# Mutating a minibinder against an Aspergillaceae serine hydrolase

The target is a serine hydrolase domain-containing protein from Aspergillaceae.

Target sequence: MRFLSLHGSLSSGPTFDAQLGPLQQNLAADNAASFYFINAQLYGKAPEGNEGFFGPPPHYRWLDYQGVETEALHQSVRGARGNSDAPAEELLSGMIPVDITWANHKDIMEYLDKKLEENPDIEGICGYSEGASIASTYILHEQKMEQEHGRPRRIKCGIFFTGLPPIDEKKGYIFADQREEMIDIQSIHVIGAADPFRCGADSLYNVCDPDTAQFFDTGKGHTVPRSGPIITELGDAIREMIQRAKEE

Starting binder: MYEEEFKEFKNKEELVDEIWEENEELGFLIMILIDLMLLLGLFGFSKEEIKEYIKEAKEYLDAVKEKAKEYGLEERMEPIIEMLEKGIEEYEKR

Co-folded model of the target and the binder:
Amino acid sequence: MRFLSLHGSLSSGPTFDAQLGPLQQNLAADNAASFYFINAQLYGKAPEGNEGFFGPPPHYRWLDYQGVETEALHQSVRGARGNSDAPAEELLSGMIPVDITWANHKDIMEYLDKKLEENPDIEGICGYSEGASIASTYILHEQKMEQEHGRPRRIKCGIFFTGLPPIDEKKGYIFADQREEMIDIQSIHVIGAADPFRCGADSLYNVCDPDTAQFFDTGKGHTVPRSGPIITELGDAIREMIQRAKEE
Amino acid sequence: MYEEEFKEFKNKEELVDEIWEENEELGFLIMILIDLMLLLGLFGFSKEEIKEYIKEAKEYLDAVKEKAKEYGLEERMEPIIEMLEKGIEEYEKR
């Protein structure tokens, strides 16, 4: 299965390719999956000298925050620890602006539609962090287009690495209590139990149908797995998900 | 292949993982700081909001330096600490 692959904020397609290197090697061994990396449409600016964290330039971002001023968020990262009893959506709301207008939402949906039209063999989507938010938003876009216009869905499964919830154009992040429809396709949610921002990934999982969504815990932080037996385990989970998606 | 162009990126990701395995508290502090650098770039925070996050980031960076010295990891962690210092300085100027 071929996956449309969406990088994180202030990153790039080539950087996400490098992040997935070991997992790609595992999945390529039996041709189980391959990945098609694209760049977001907007330039971003990582801090100078931080290429060790964000990869080499150019740096891209998915979302246009222009003209948005946040009313939140002097809350300390300490208050958003993953061991809190508070709901994930409440924790995330204390860390980042969640009810903002995303100026380029329509442009992103059209961009992804075009990429899939140009590459008709792509039936999977994956994303890291902000890219997972965009990937899940596109899945909901396809569900809406099918319901309202009878347009067939192309995406049959998703992989979300340390994700964030999908976005509504006008309401910002979509939480489980604010949606009328779940994400109903097969998905794997790669989550770091020690990630101080884990609440983003939990909030994304919560908008998915629990019968089709699977957790995969790395036991680490806000990272993609790169070594050890976890690569084999995740590769096997992805192969099983692909099989379930093909049976539908 | 992106091997040479991405070698520094891969080496620093591996170093963060190694520090985490040796000292979870220090690894956690480093991950908080990296995530703060991303957060400050991602959203259109006001100048006053940036000031508050930078104040918190400086406190975490001081703790990282003290822990690195305590555990004899100063030289090994120097590339990470220098990157974090540069990131904080760049956001402070904005």
């Amino acid at each position: 299965m071929r996956f449309l692959s969406l990088h994180g904020s202030l990153s790039s397609g080539p950087t996400f390719d490098a992040q997935l290197g070991p997992l790609q090697q595992n999945l390529a061994a039996d041709n189980a999956a391959s990945f098609y990396f694209i760049n977001a449409q907007l330039y971003g600016k990582a801090p100078e000298g931080n290429e060790g964290f964000f990869g080499p330039p150019p740096h891209y971002r998915w979302l246009d925050y222009q003209g948005v001023e946040t009313e939140a968020l002097h809350q300390s990262v300490r208050g958003a620890r993953g061991n809190s009893d508070a709901p994930a959506e409440e924790l995330l709301s204390g860390m980042i602006p969640v009810d903002i207008t995303w100026a380029n939402h329509k442009d992103i949906m059209e961009y992804l539609d075009k990429k899939l039209e140009e590459n008709p063999d792509i039936e999977g989507i994956c994303g890291y962090s902000e890219g997972a938010s965009i990937a899940s938003t596109y899945i909901l876009h396809e569900q809406k287009m099918e319901q309202e216009h009878g347009r067939p869905r192309r995406i049959k499964c998703g992989i979300f690495f340390t994700g964030l919830p999908p976005i509504d154009e006008k309401k910002g992040y979509i939480f489980a209590d604010q949606r009328e429809e779940m994400i109903d396709i097969q998905s794997i949610h790669v989550i770091g139990a020690a990630d101080p921002f884990r609440c983003g990934a939990d909030s994304l999982y919560n908008v998915c149908d629990p019968d089709t969504a699977q957790f995969f815990d790395t036991g680490k932080g806000h990272t993609v797995p790169r070594s050890g037996p976890i690569i084999t385990e995740l590769g096997d989970a992805i192969r099983e998900m692909i099989q379930r998606a093909k049976e539908e | 292949m992106y091997e040479e162009e991405f070698k520094e990126f891969k080496n620093k990701e591996e170093l963060v993982d190694e520090i985490w395995e040796e000292n979870e508290e220090l690894g956690f502090l480093i991950m908080i700081l990296i995530d703060l650098m991303l957060l400050l770039g991602l959203f259109g925070f006001s100048k006053e909001e940036i000031k508050e996050y930078i104040k918190e980031a400086k406190e975490y960076l001081d703790a990282v330096k003290e822990k690195a010295k305590e555990y004899g990891l100063e030289e090994r962690m120097e590339p990470i600490i220098e990157m974090l210092e540069k990131g904080i300085e760049e956001y402070e100027k904005r």

All structures and binding effects described here are computed predictions rather than measurements.

## 1. F9→A and F28→W

Pairing F9→A with F28→W is predicted to impair binding severely. In the starting binder, F9 on helix 1 rests against target T15, Q19, F53, F54 and G55, while F28 on helix 2 meets target P196. Alanine removes a broadly contacting ring and tryptophan enlarges another. The candidate cannot be placed reliably, so either could be responsible.

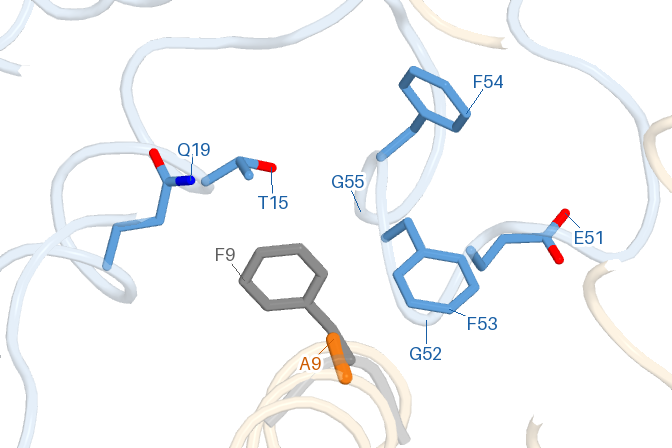
F9→A, with the old side chain gray and the new one orange, beside target T15, Q19, F53 and F54 in blue. In every panel, a dashed line is a polar contact in that particular model; some don't hold up in repeat predictions, and the text doesn't count them.

## 2. F9→V and Y53→A

With F9→V and Y53→A, the binder is predicted to bind worse, and its placement is uncertain. Valine is hydrophobic but probably too short to span F9's patch. Alanine also removes the helix 3 ring that lies against target L73.

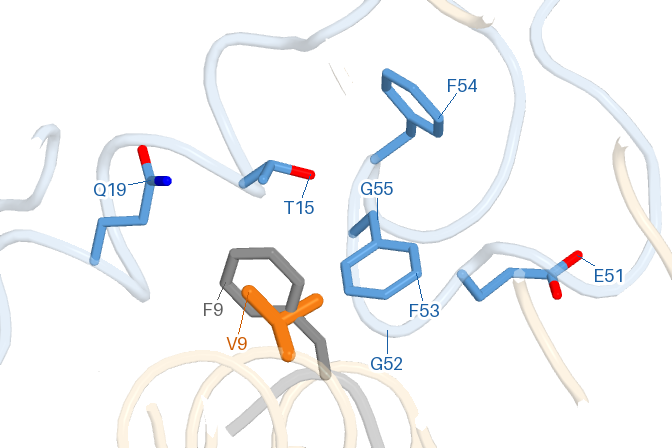
F9→V beside target T15, Q19, F53 and F54.

## 3. F9→N and M37→E

F9→N together with M37→E is computed to be highly unfavorable. No dependable pose emerges. Binder M37 only grazes target N50 and F54, but both mutations put polar groups near the target's phenylalanines, which would offer little compensation for lost water.

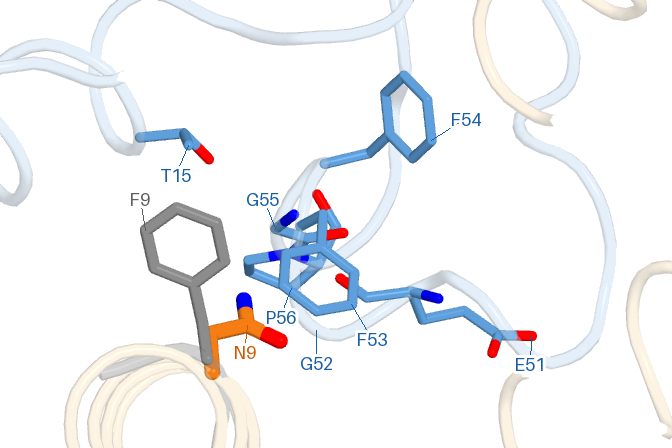
F9→N beside target T15, F53, F54 and P56.

## 4. D17→N and L42→F

The candidate carrying D17→N and L42→F is less likely to bind, by the model. Binder position 17 stays peripheral, brushing target R226 instead of K220 and T223. At the end of helix 2, F42 keeps leucine's contact with target Y65 and adds S9 and E130. A bulky ring may fit poorly beside these polar residues, though the added contacts do not themselves explain the decline.

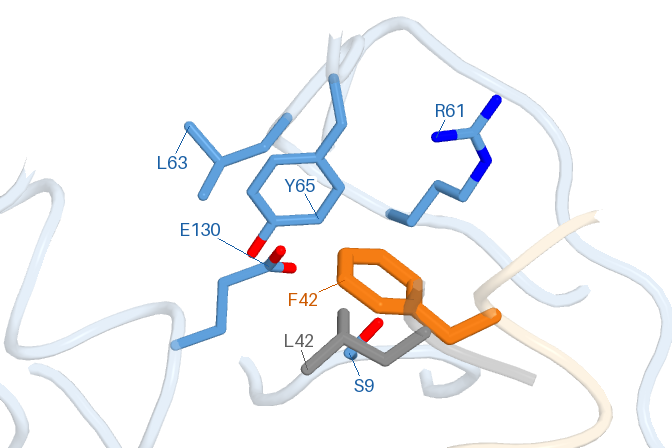
L42→F among target S9, Y65 and E130.

## 5. L38→R and Y91→F

L38→R with Y91→F is predicted to be damaging. On helix 2, L38 contacts target S9, L10 and F54, whereas arginine retains only F54, suggesting that a charge suits this largely nonpolar site poorly. On helix 4, F91 still meets target P47 as tyrosine does, but binder M83 loses its backbone hydrogen bond to target N50.

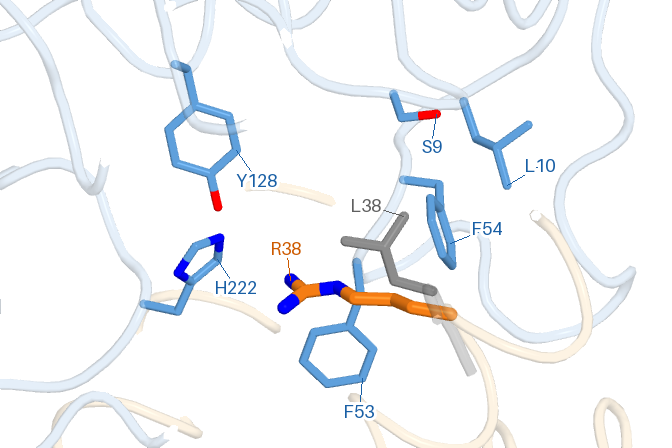
L38→R near target S9, L10 and F54.

## 6. D17→F and G44→S

D17→F and G44→S are predicted to be tolerated, leaving binding about the same. Binder F17 turns aspartate's faint contact with target K220 into closer packing. Loop position 44 skims target T70 instead of V68. Both sites seem permissive, but neither mutation is kept.

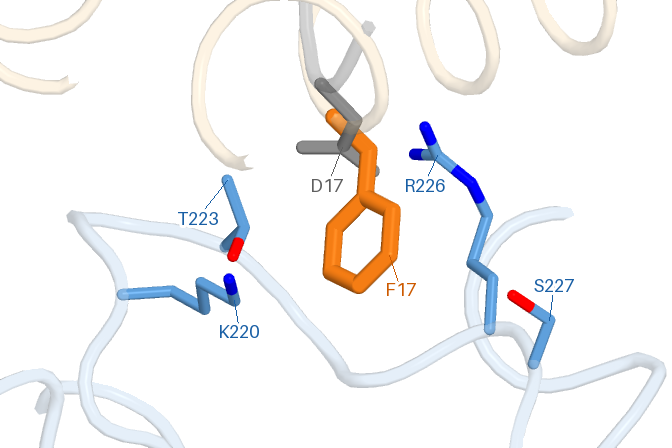
D17→F near target K220 and T223.

## 7. W20→M and G87→T

Combining W20→M with G87→T is computed to be unfavorable. Binder position 20, on helix 1, trades target A194 for G221. On helix 4, threonine replaces a glycine that scarcely reaches target P47 and N50; it now presses against P47 and F54 and hydrogen-bonds to N50. Losing the A194 contact or crowding this close approach could outweigh those gains.

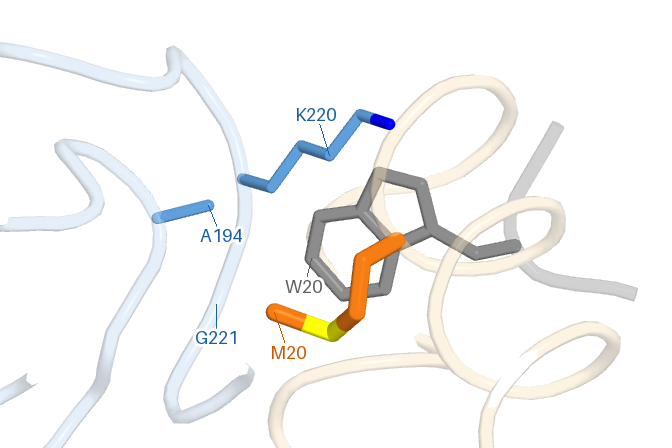
W20→M beside target A194 and G221.

## 8. M31→L and L42→Y

After M31→L and L42→Y, the design is predicted to bind worse. Binder position 31, on helix 2, remains marginal, grazing target H222 rather than G221. Y42 leaves target Y65 for S9 and R61 and hydrogen-bonds to E130. This recalls F42 and hints that an aromatic ring is too bulky here, although neither is tested alone.

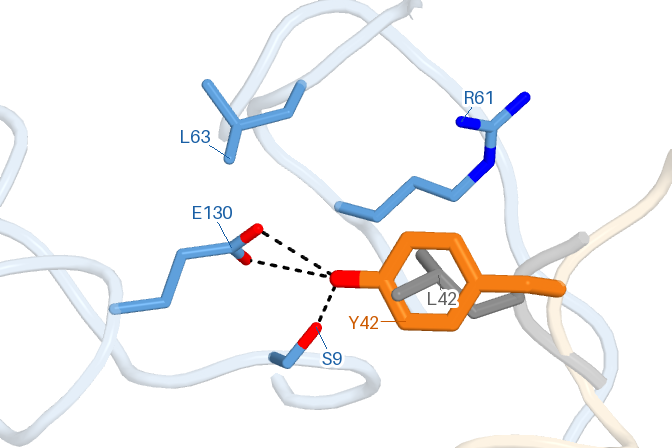
L42→Y near target S9, R61 and E130, with the old binder laid onto the new pose.

## 9. F9→D and R94→E

F9→D plus R94→E is predicted to be very damaging, and the binder's position becomes unclear. Terminal R94 makes only glancing contact with target K45 and A46, so a charge replacing F9 beside target F53 and F54 is the likelier cause. Every F9 replacement has a partner mutation, but the repeated loss of a reliable pose points to this ring as an anchor.

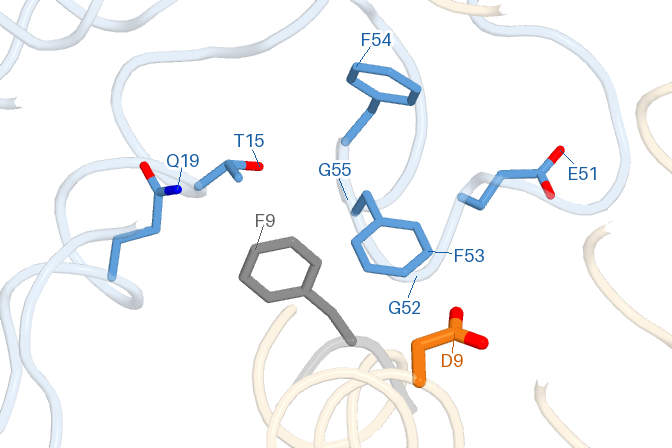
F9→D beside target T15, Q19, F53 and F54.

## 10. W20→F and L42→I

The pair W20→F and L42→I is predicted to improve binding and is carried into the working design. Binder F20 keeps target A194 and adds G221, while I42 shifts from target Y65 to L10 and R61. Elsewhere, binder M37 settles against target F54, and binder R94 hydrogen-bonds to the backbone of target A46. A smaller ring and a compact branched side chain may seat the helices better, but their contributions cannot be separated.

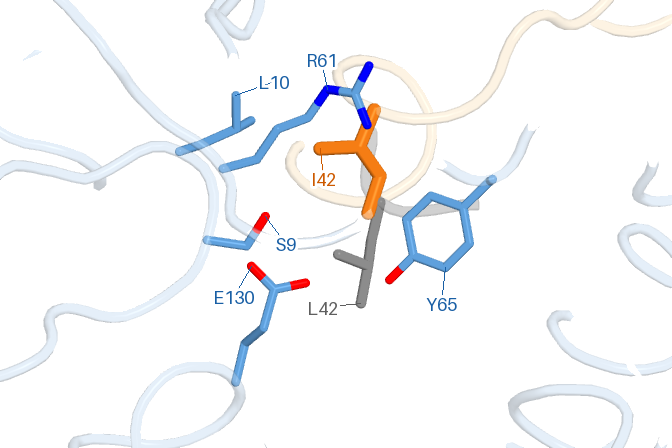
L42→I among target L10, R61 and Y65.

## 11. F20→L and F28→L

F20→L with F28→L is computed to be roughly neutral. Binder L20 keeps target A194 but loses G221, and L28 keeps P196 but loses A194. A salt bridge appears between binder E13 and target R226. Nonpolar contact without aromatic rings seems sufficient here, though the working design retains both phenylalanines.

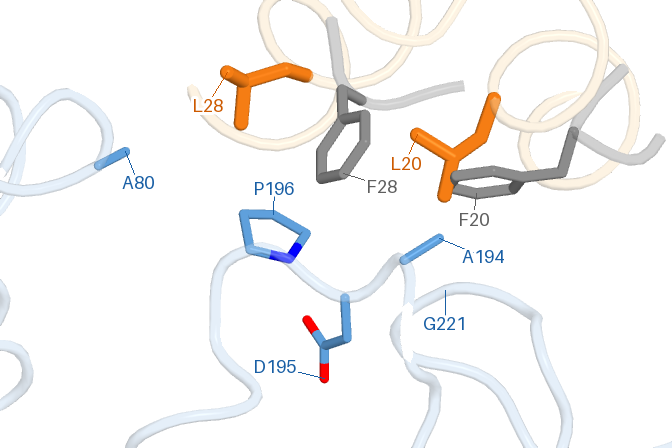
F20→L and F28→L near target A194, P196 and G221.

## 12. E49→D and Y91→L

E49→D and Y91→L make the binder less likely to bind, by the model. On helix 3, the shorter aspartate keeps target T70 but no longer reaches H74. Binder L91 maintains contact with target P47. Binder F28 and M31 also lose target P196, and M37 loses F54. This looser packing may outweigh a new salt bridge from binder E14 to target R226.

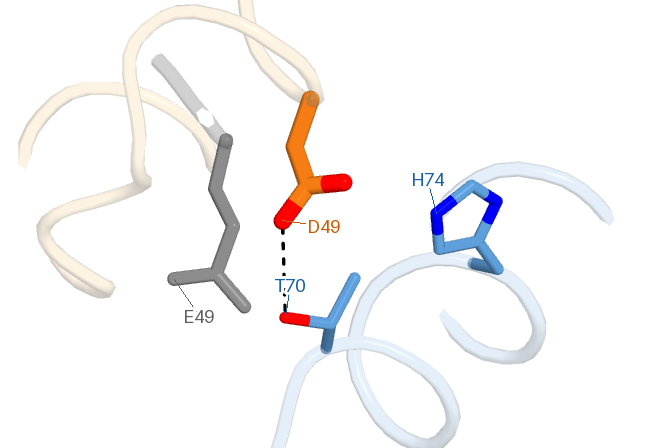
E49→D beside target T70 and H74.

## 13. M31→E and D35→M

Introducing M31→E and D35→M is predicted to be advantageous, and both join the working design. Binder E31 preserves methionine's contacts with target P196 and H222, adds G221, and hydrogen-bonds to the H222 backbone, despite lying near the like-charged D195. One turn along helix 2, M35 meets target F197 as aspartate does, but with a nonpolar side chain better suited to the ring. The gain may come from either change, or from moving the acid to a site with a hydrogen-bond partner.

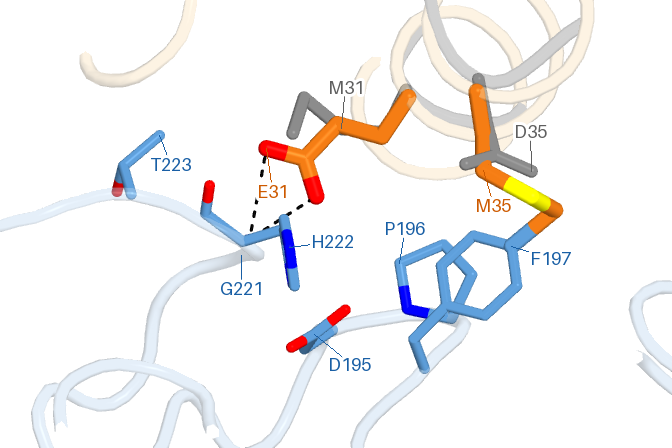
M31→E and D35→M near target D195, P196, F197 and H222.

## 14. E31→N and Y91→I

With E31→N and Y91→I, the candidate is predicted to bind far worse. Binder N31 keeps target P196, G221 and the backbone hydrogen bond to H222, but packs less closely with H222. Binder I91 largely loses tyrosine's contact with target P47, and neighboring E90 loses P47 too. Retaining the hydrogen bond and removing the charge near target D195 is not enough, so reach at either position may matter.

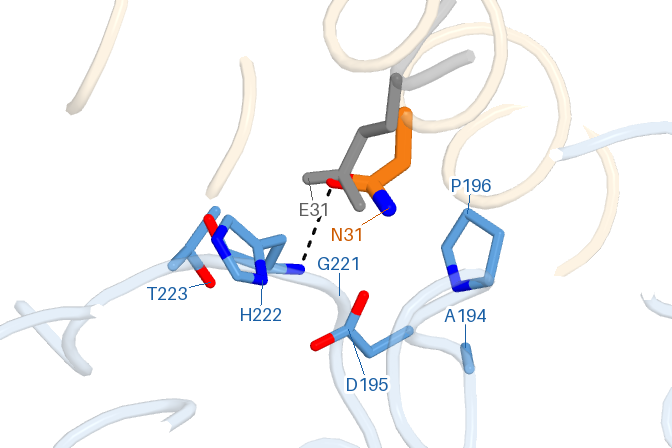
E31→N near target P196, G221 and H222.

## 15. F45→W and I80→F

F45→W alongside I80→F is predicted to impair binding. In the loop after helix 2, binder F45 contacts target T70 and L73, while tryptophan keeps only L73. On helix 4, F80 meets target F53 just as isoleucine does. The extra bulk finds no new partner at either site and may disturb the fit.

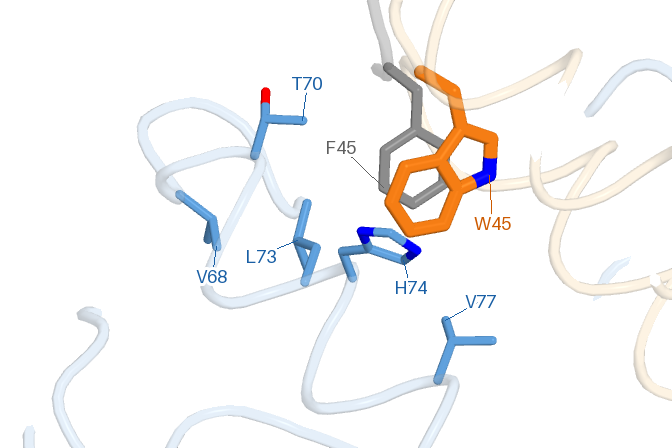
F45→W beside target T70 and L73.

## 16. L38→M and G44→D

L38→M with G44→D is computed to be favorable, and both are kept. Binder M38 retains target S9, L10 and F54, while position 44 has no consistent target contact before or after. Nearby, binder G41 gains a backbone-to-backbone hydrogen bond with target K45, and binder I42 regains target R61, though binder F43 loses target P97. Flexible methionine or an altered loop may let helix 2 settle better, but the mutated residues' own contacts do not explain the gain.

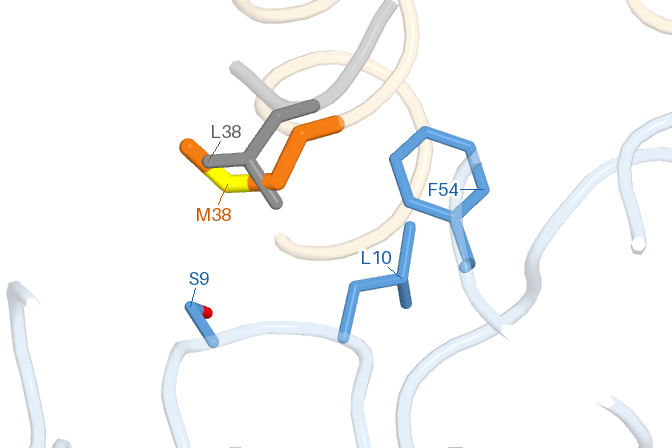
L38→M among target S9, L10 and F54.

## The final design and what the target wants

The best design carries W20→F, M31→E, D35→M, L38→M, L42→I and G44→D. It is predicted to bind far better than the starting binder, with a confidently modelled interface.

Final binder: MYEEEFKEFKNKEELVDEIFEENEELGFLIEILIMLMMLLGIFDFSKEEIKEYIKEAKEYLDAVKEKAKEYGLEERMEPIIEMLEKGIEEYEKR

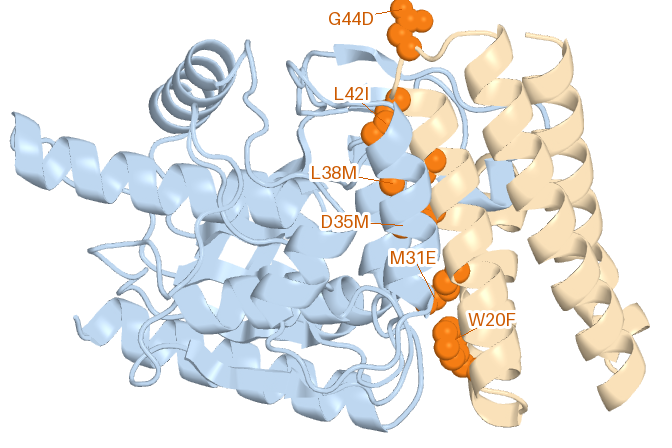
The final complex, with the target pale blue, the binder pale orange and side chains that differ from the start as orange spheres.

Because the mutations come in pairs, individual preferences remain inferences. The predictions favor covering the target's F53 and F54 with nonpolar side chains: phenylalanine at binder position 9, supported by I34, M37, I80, M83 and L84. They favor methionine at binder position 38 and isoleucine at 42, both against target L10.

Along the target's A194–F197 and G221–H222 loops, the predictions favor phenylalanine or leucine at binder positions 20 and 28, methionine at 35, and glutamate at 31, which both packs and hydrogen-bonds. They also favor keeping binder F45, E49 and Y53 against the target's T70–H74 stretch, and binder Y91 against target P47. Binder positions 17 and 44 appear more forgiving.

The changes to avoid, by these predictions, are small or polar residues at binder position 9, arginine at 38, aromatic rings at 42, shorter side chains at 31 and 49, and extra bulk at 45, 80 and 87. An added hydrogen bond or salt bridge does not by itself signal better predicted binding.